Scientist: An aspartate flanked by isoleucines stands out on a strand of our target, the lumazine-binding protein from Flavobacteriaceae. A 90-residue minibinder is modeled against that strand and the nearby helices.

The target is: MYRFKFTLFIALFLSISLMSQNEENEVVEITKTVQNYYDGYIYRDISKLNKAFDTVHGTMKVPIKQNNNITGYKNVYFKDILPIWGNRKKLENRILENCALTILNIDIVDATIASSKISMKVEDITYIDILSLEKINNSWRITNKIYVTRN

The starting binder is: MVIIRVEVRNLRLPNPFLRIVRVIDPDTDELILVRIAVVPLPRDENGNRIGLVGVVTKRTDPKTGKTTTRLRVWQVELDDDGNAVIDIEV

Predicted complex (target, then binder):
Amino acid sequence: MYRFKFTLFIALFLSISLMSQNEENEVVEITKTVQNYYDGYIYRDISKLNKAFDTVHGTMKVPIKQNNNITGYKNVYFKDILPIWGNRKKLENRILENCALTILNIDIVDATIASSKISMKVEDITYIDILSLEKINNSWRITNKIYVTRN
Amino acid sequence: MVIIRVEVRNLRLPNPFLRIVRVIDPDTDELILVRIAVVPLPRDENGNRIGLVGVVTKRTDPKTGKTTTRLRVWQVELDDDGNAVIDIEV
Repeated sequence: MYRFKFTLFIALFLSISLMSQNEENEVVEITKTVQNYYDGYIYRDISKLNKAFDTVHGTMKVPIKQNNNITGYKNVYFKDILPIWGNRKKLENRILENCALTILNIDIVDATIASSKISMKVEDITYIDILSLEKINNSWRITNKIYVTRN
Repeated sequence: MVIIRVEVRNLRLPNPFLRIVRVIDPDTDELILVRIAVVPLPRDENGNRIGLVGVVTKRTDPKTGKTTTRLRVWQVELDDDGNAVIDIEV
């Protein structure tokens, strides 16, 4: 199921490659980074998670809620949360069939920084992430995540 | 602010829509080179025709030759004939 959506992004990248040689690799590589995040998350694969994220300085903002209102955000380092995600109980195949990744947009500046909005569906919960990415040692890494959940 | 309006017509597999536009930003005198591609995708869950848009913008400062580059990718809905109007801020 995720391979079908990855194939559609490959077709786009081939078309964009006809437009510009310098930009073709960046879209492909960012898509691979996002795919590693998704695969790492749903298959509990810490190796893929560690490839997708900046584990030195990267963070996510987790909402703090009181009475259904957001009163602030807690800064959580990927180095601390990725092992937690990777050690979670494996999802059953029935649940995995209801998981999906959709990349809604990618915005790249000077092949150095980027953002991407994605939708990550895990059965009946959908996460909409806005990701910040940076090229670090010639590898695209997620350096910040903000998100909302939809049921 | 410079906005380029692109009219996509009769978009269907296997033919992508491709366009290159050159403009000068009237406020900054920068040369703006815009490369635009729209690729048809399979219909969505609701039966809508979908196009995937890629836009590469390169701005060149005429005094220094310094360049900046931006690449954007997003989806647009097409009508039943494969048409769409896309407004691109450059």

Colleague: The complexes are computed models, so every structure and binding outcome here is a prediction, not a measurement. The binder's fifth strand pairs backbone to backbone with target Ile106, Ile108 and Asp110, while binder Arg70 forms a salt bridge with that aspartate, Asp107.

Scientist: What happens to affinity if the binder has isoleucine in place of Val6 and leucine in place of Gly54?

Colleague: No discernible effect is predicted. Position 6, on the first strand, has no steady target contact either way. On the fourth strand, Gly54 grazes target Ile16, and leucine only brushes Leu12, Ser15 and Met19. Binder Arg35 loses its hydrogen bond to the target's Met19 backbone.

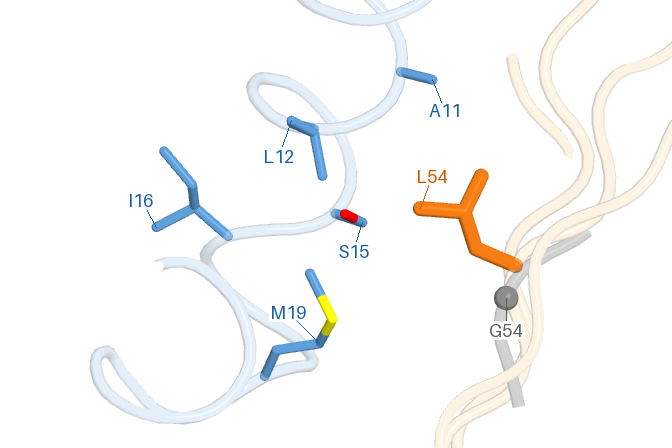
Leucine (orange) in place of Gly54 (gray), with target Leu12, Ser15, Ile16 and Met19 (blue). Throughout, dashed lines are the polar contacts of just the one model drawn; only those that persist from model to model count as bonds in the text.

Scientist: With arginine in place of Ile36 and tyrosine in place of Arg70, should we expect improvement?

Colleague: No, expect a large decline. Ile36, on the third strand, only skims target Met19, whereas Arg70 pairs with target Asp107. The variant has no reliable pose. Losing the charge pair is a plausible cause, though either edit could contribute.

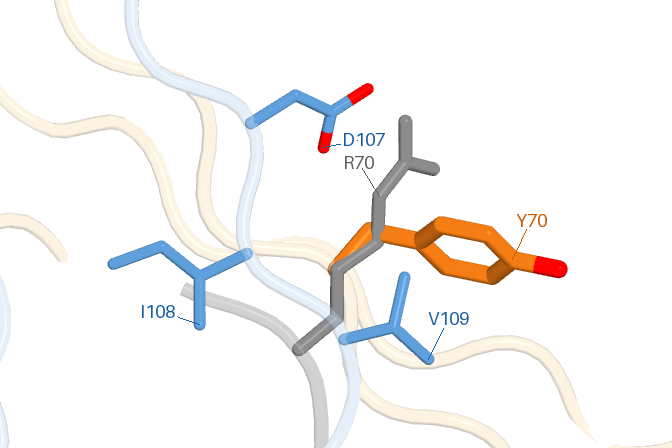
Tyrosine in place of Arg70, with target Asp107, Ile108 and Val109.

Scientist: Valine in place of Pro42 and tyrosine in place of Leu71: better, worse or equivalent?

Colleague: A worse binder, by prediction. Pro42, in a loop, rests on target Leu8, and Leu71, on the fifth strand, fits against target Glu23, Val27 and Ile108. The new contacts are uncertain, but an aromatic ring may be too bulky there.

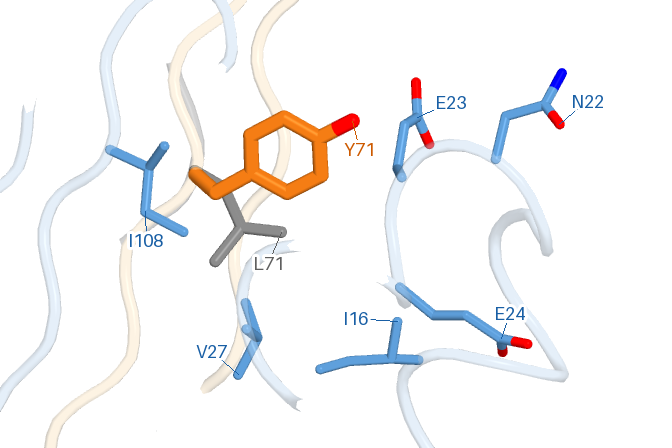
Tyrosine in place of Leu71, with target Glu23, Val27 and Ile108.

Scientist: Any binding penalty from glycine in place of Arg35 and isoleucine in place of Thr69?

Colleague: Yes, a predicted penalty. Arg35, on the third strand, lies against target Met19 and hydrogen-bonds to its backbone. Thr69 touches target Glu23 and bonds through its own backbone to Asp110. No dependable pose emerges, but glycine cannot supply arginine's side-chain contacts, which may matter.

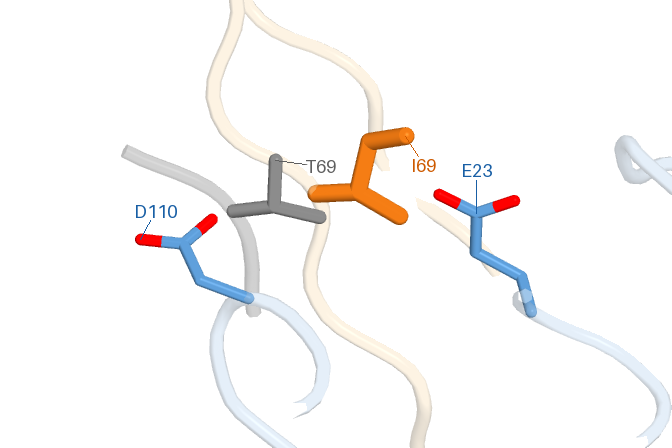
Isoleucine in place of Thr69, with target Glu23 and Asp110.

Scientist: How does arginine in place of Leu71, with tyrosine in place of Arg72, compare with the running best?

Colleague: It probably falls far short of the running best, still the starting design. These edits replace neighbors that contact target Val27 and Ile108 on one face of the strand and Asp107 on the other. Disturbing both faces may be too much, though the variant's placement is unresolved.

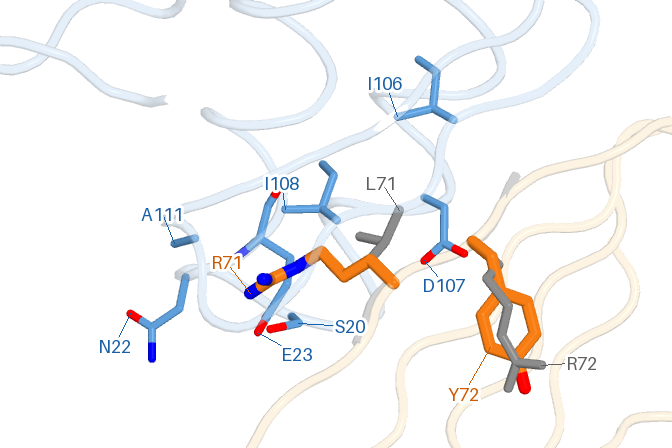
Arginine in place of Leu71 and tyrosine in place of Arg72, laid onto the earlier pose, with target Glu23, Asp107 and Ile108.

Scientist: What do leucine in place of Gly54 and leucine in place of Pro62 do to affinity?

Colleague: Nothing discernible in the prediction. Loop position 62 has no steady target contact. In a shifted pose, Leu54 reaches target Phe13 and binder Val56 meets target Met19. Binder Arg35 loses its hydrogen bond and Thr69 leaves target Glu23, so gains and losses may cancel.

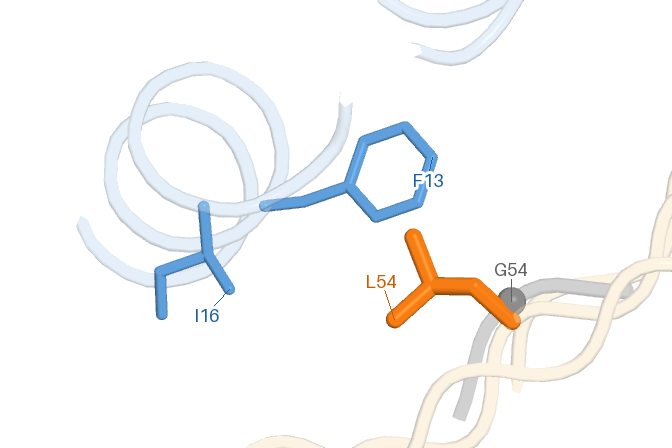
Leucine in place of Gly54, with target Phe13 and Ile16.

Scientist: Would serine in place of Thr68 and arginine in place of Leu71 improve the binder?

Colleague: No, expect no meaningful change. Position 68 grazes target Asp110 either way. Arg71 keeps leucine's contacts and adds a salt bridge to target Glu23 and a hydrogen bond to its backbone. But the pose shifts, perhaps offsetting that gain: binder Val39 and Leu41 leave target Leu12 and Leu8, and Arg35's hydrogen bond goes. So arginine can be tolerated here.

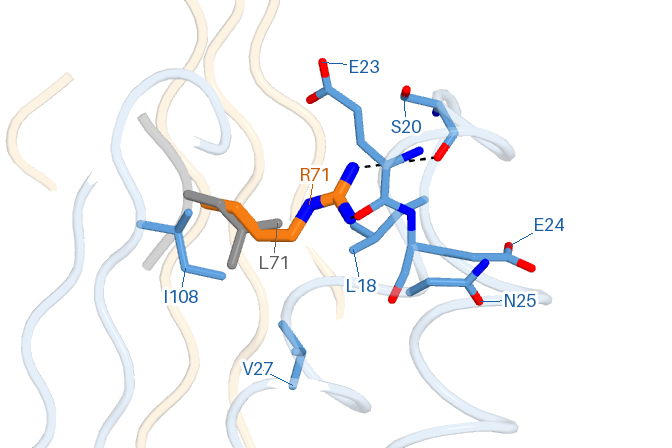
Arginine in place of Leu71, with target Glu23, Val27 and Ile108.

Scientist: Is methionine in place of Pro42, with tyrosine in place of Leu71, better, worse or equivalent?

Colleague: Predicted to be worse. The original contacts with target Leu8 and the Val27 patch give way to an uncertain pose. Tyrosine again looks ill suited, but both variants carrying it also remove a proline that may brace the loop.

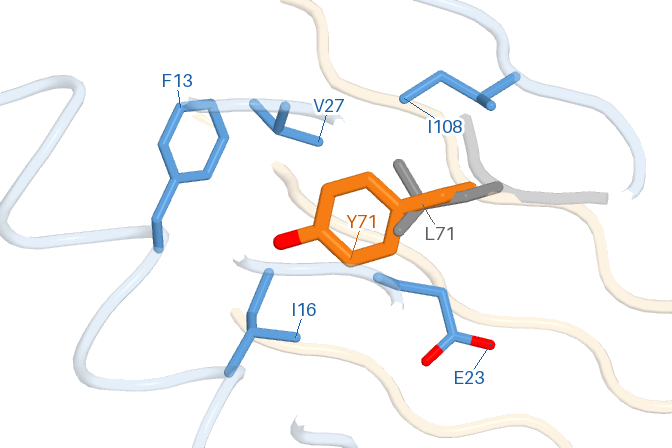
Tyrosine in place of Leu71, with target Phe13, Glu23, Val27 and Ile108.

Scientist: Any penalty from lysine in place of Thr67 and methionine in place of Arg70?

Colleague: Yes, a large one is predicted. Thr67, on the fifth strand, only brushes target Asp110. Methionine is long like arginine but has no charge to offer target Asp107. That loss is the likely cause, with no trustworthy pose to confirm it.

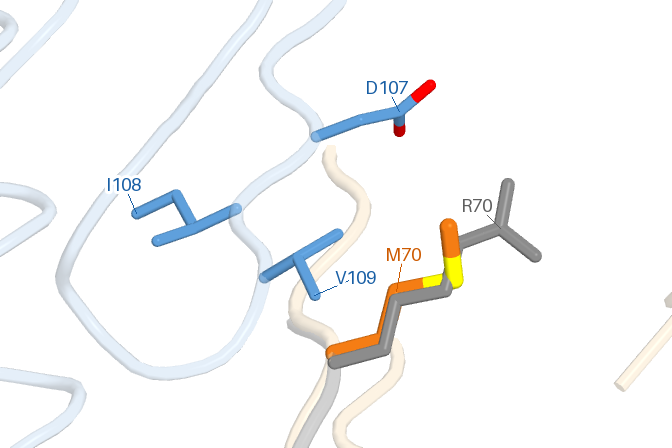
Methionine in place of Arg70, with target Asp107, Ile108 and Val109.

Scientist: How do aspartate in place of Thr28 and phenylalanine in place of Gly54 fare against the running best?

Colleague: The variant probably underperforms it. Thr28, in a loop, has no steady target contact, and Gly54 scarcely reaches target Ile16. A rigid ring might crowd a space that tolerates leucine, but the new contacts are unknown.

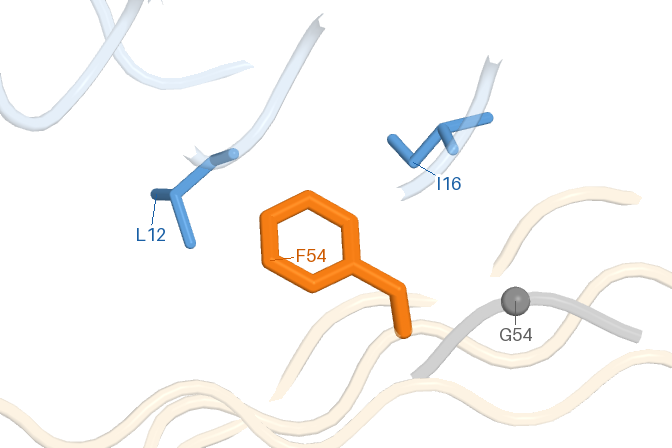
Phenylalanine in place of Gly54, with target Leu12 and Ile16.

Scientist: How does affinity respond to arginine in place of Thr68 and tyrosine in place of Arg72?

Colleague: Predicted affinity is about the same. Position 72 moves from target Asp107 to Asn105, while position 68 goes from grazing Asp110 to a salt bridge with Asp107. As the pose shifts, binder Thr67 takes over Thr69's backbone pairing with target Asp110, and binder Pro42 leaves target Leu8. It looks like an even trade.

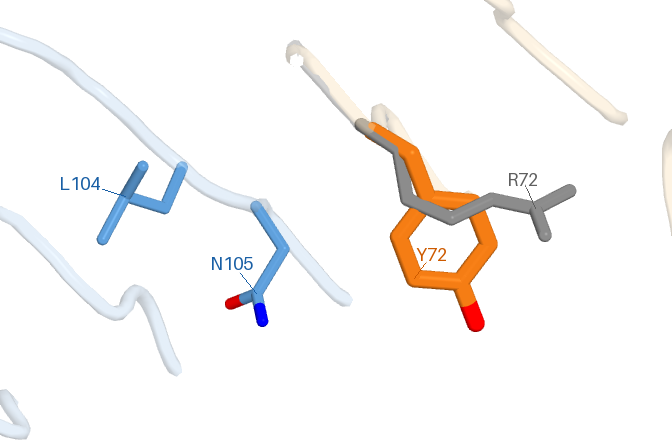
Tyrosine in place of Arg72, with the old binder laid onto the new pose beside target Leu104 and Asn105.

Scientist: Should we expect improvement from lysine in place of Arg70 and isoleucine in place of Val73?

Colleague: No, expect a decline. Val73, on the fifth strand, touches target Leu12 and pairs with the Ile106 backbone. Lysine keeps the charge facing target Asp107 but lacks arginine's reach and forked tip. Without a credible pose, either edit could be responsible.

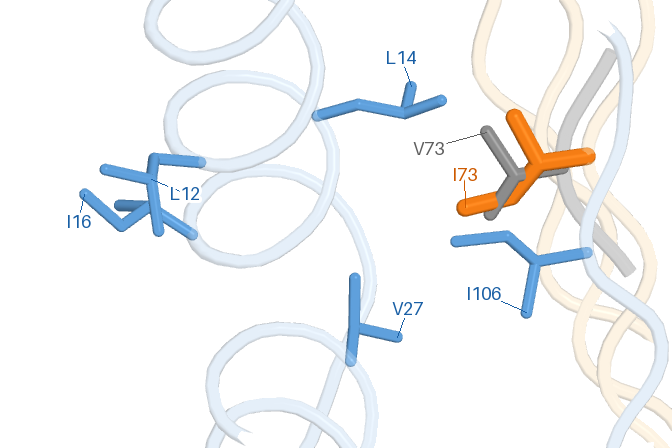
Isoleucine in place of Val73, with target Leu12, Val27 and Ile106.

Scientist: Isoleucine in place of Arg35 and isoleucine in place of Gln75: better, worse or equivalent?

Colleague: Worse, as modeled. Gln75, on the fifth strand, only skims target Leu104. Isoleucine cannot reproduce Arg35's hydrogen bond to target Met19, but other variants lose that bond without a predicted cost. With the pose uncertain, the contacts leave this unexplained.

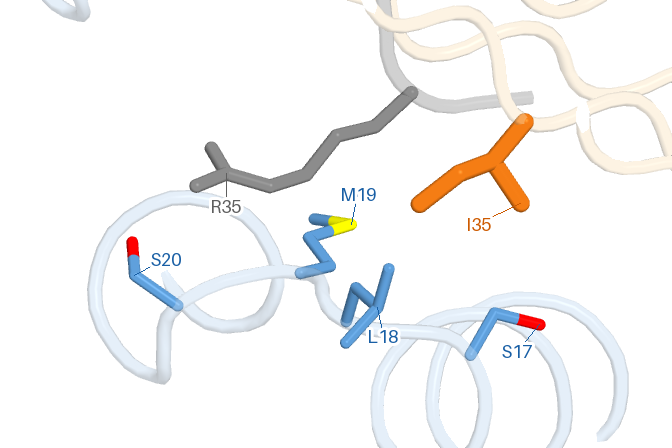
Isoleucine in place of Arg35, with target Ser17, Leu18, Met19 and Ser20.

Scientist: Is there a penalty for tyrosine in place of Leu41 and asparagine in place of Arg70?

Colleague: Yes, one is expected. Leu41's loop contact with target Leu8 is hydrophobic, and tyrosine is larger and more polar. Short, neutral asparagine cannot form a salt bridge with target Asp107. Either could hurt, and no clear pose separates them.

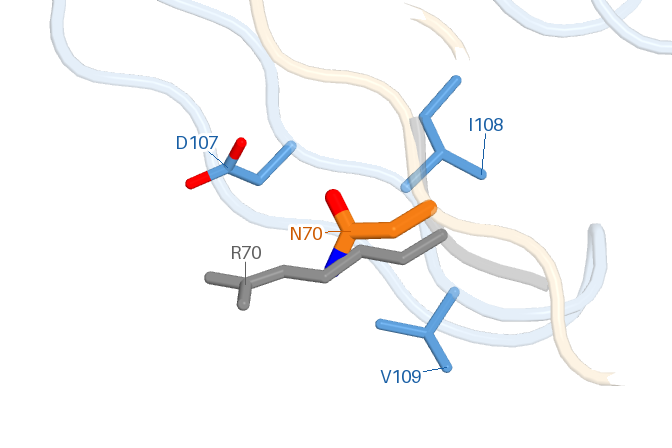
Asparagine in place of Arg70, with target Asp107, Ile108 and Val109.

Scientist: How does asparagine in place of Leu52, with lysine in place of Arg72, compare with the running best?

Colleague: It is predicted to underperform. Leu52, on the fourth strand, lies against target Leu12, and Arg72 against target Asp107. The new arrangement is unclear, but a polar amide may suit that hydrophobic helix poorly.

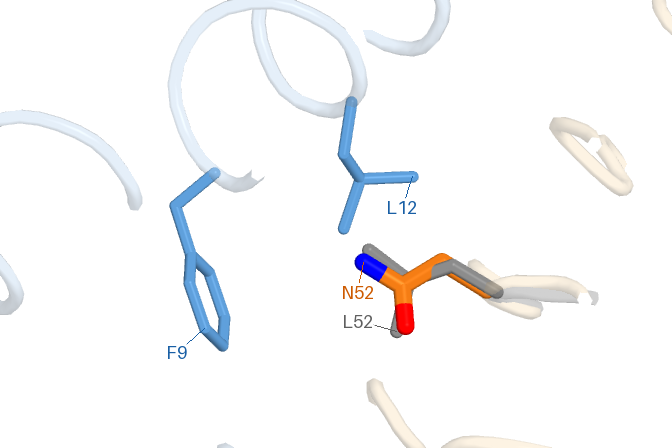
Asparagine in place of Leu52, laid onto the earlier pose, with target Phe9 and Leu12.

Scientist: What is the effect on affinity of methionine in place of Leu71 and leucine in place of Val73?

Colleague: Predicted affinity increases, making this the running best. Met71 keeps leucine's contacts and adds target Met19. Leu73 exchanges target Leu12 for Phe13, Val27 and Ile106, and both positions retain their backbone pairing. The pose shifts: binder Leu18 and Arg35 meet the target's Leu18, and binder Val39 meets target Ile16, while Arg35 leaves target Met19 and Leu41 leaves target Leu8. The longer side chains may fill the space between helices and strand better, though neither edit is isolated.

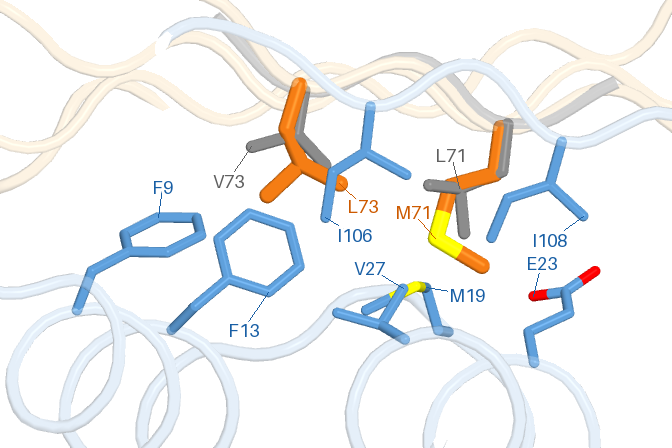
Methionine in place of Leu71 and leucine in place of Val73, with target Phe13, Met19, Val27, Ile106 and Ile108.

Scientist: Building on that, would threonine in place of Val6 and isoleucine in place of Met71 improve the binder?

Colleague: Yes, a large improvement is expected, and both edits carry forward. Position 6 still lacks steady target contact. Ile71 keeps target Glu23 and Ile108, including the backbone pairing, but drops Met19 and Val27, so contacts alone don't explain the gain. Beta-branched isoleucine favors strands and may steady this one, although Thr6 could contribute through the fold.

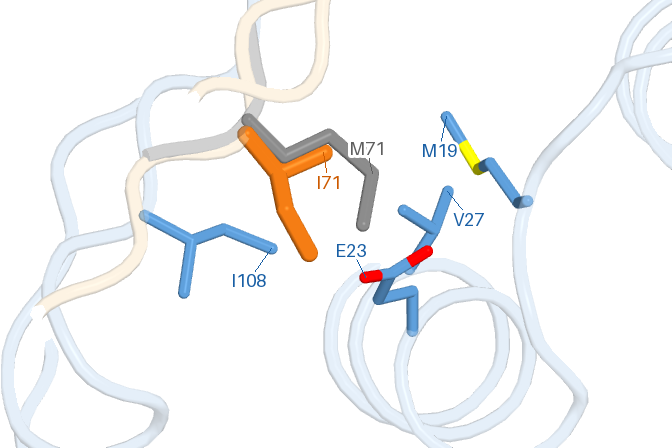
Isoleucine in place of Met71, with target Met19, Glu23, Val27 and Ile108.

Scientist: Leucine in place of Ala37 and methionine in place of Leu73: better, worse or equivalent?

Colleague: Worse, by prediction. On the third strand, Leu37 keeps alanine's contacts with target Phe13 and Ser17 and adds Ile16, which binder Val39 loses. Met73 gains target Ile10 but stops packing against Ile106, although their backbones still pair. The added reach may disrupt a fit that is already snug.

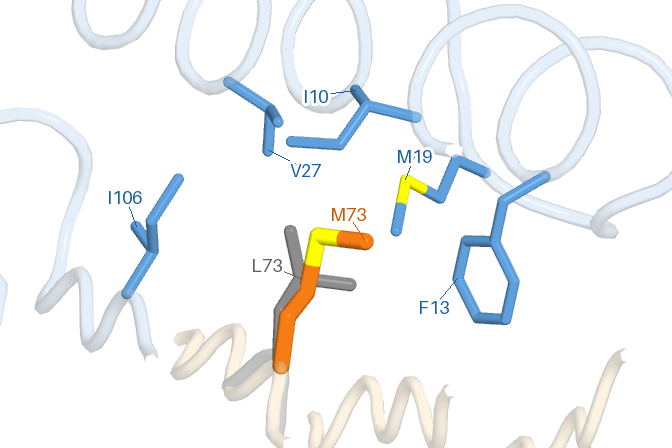
Methionine in place of Leu73, with target Ile10, Phe13, Val27 and Ile106.

Scientist: Which design comes out best overall?

Colleague: The one with threonine in place of Val6, isoleucine in place of Leu71 and leucine in place of Val73. It is predicted to bind far better than the start, with a confidently modeled interface.

Its sequence is: MVIIRTEVRNLRLPNPFLRIVRVIDPDTDELILVRIAVVPLPRDENGNRIGLVGVVTKRTDPKTGKTTTRIRLWQVELDDDGNAVIDIEV

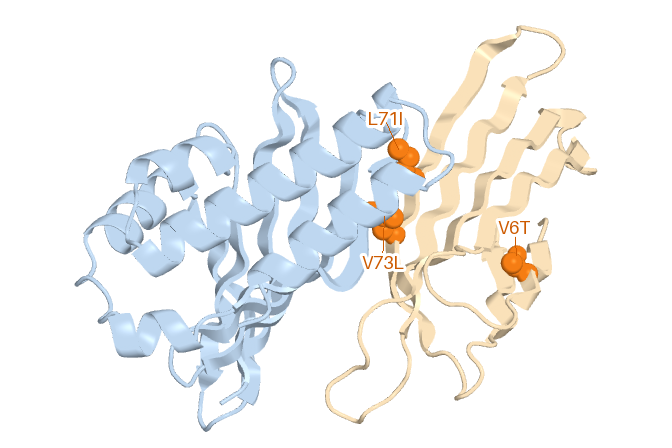
The final complex, with the target pale blue, the binder pale orange and side chains differing from the start as orange spheres.

Scientist: So what does this target want from a binder?

Colleague: The predictions favor a strand whose positions 69, 71 and 73 pair with the backbone of target Asp110, Ile108 and Ile106. One face carries branched hydrophobic side chains: Ile71 against target Glu23 and Ile108, and Leu73 among target Phe13, Val27 and Ile106. The other presents Arg70 to target Asp107.

Around that strand, nonpolar Ala37, Val39 and Leu52 cover target Phe13, while Leu41 and Pro42 rest on target Phe9. Binder Arg35 bonds to the target's Leu18 backbone and forms a salt bridge with its Glu23.

Because the edits come in pairs, the cautions are inferences. The predictions argue against replacing Arg70, even with lysine, putting aromatic rings at 54 or 71, making 52 polar, removing Arg35, or lengthening Ala37 and Leu73 together.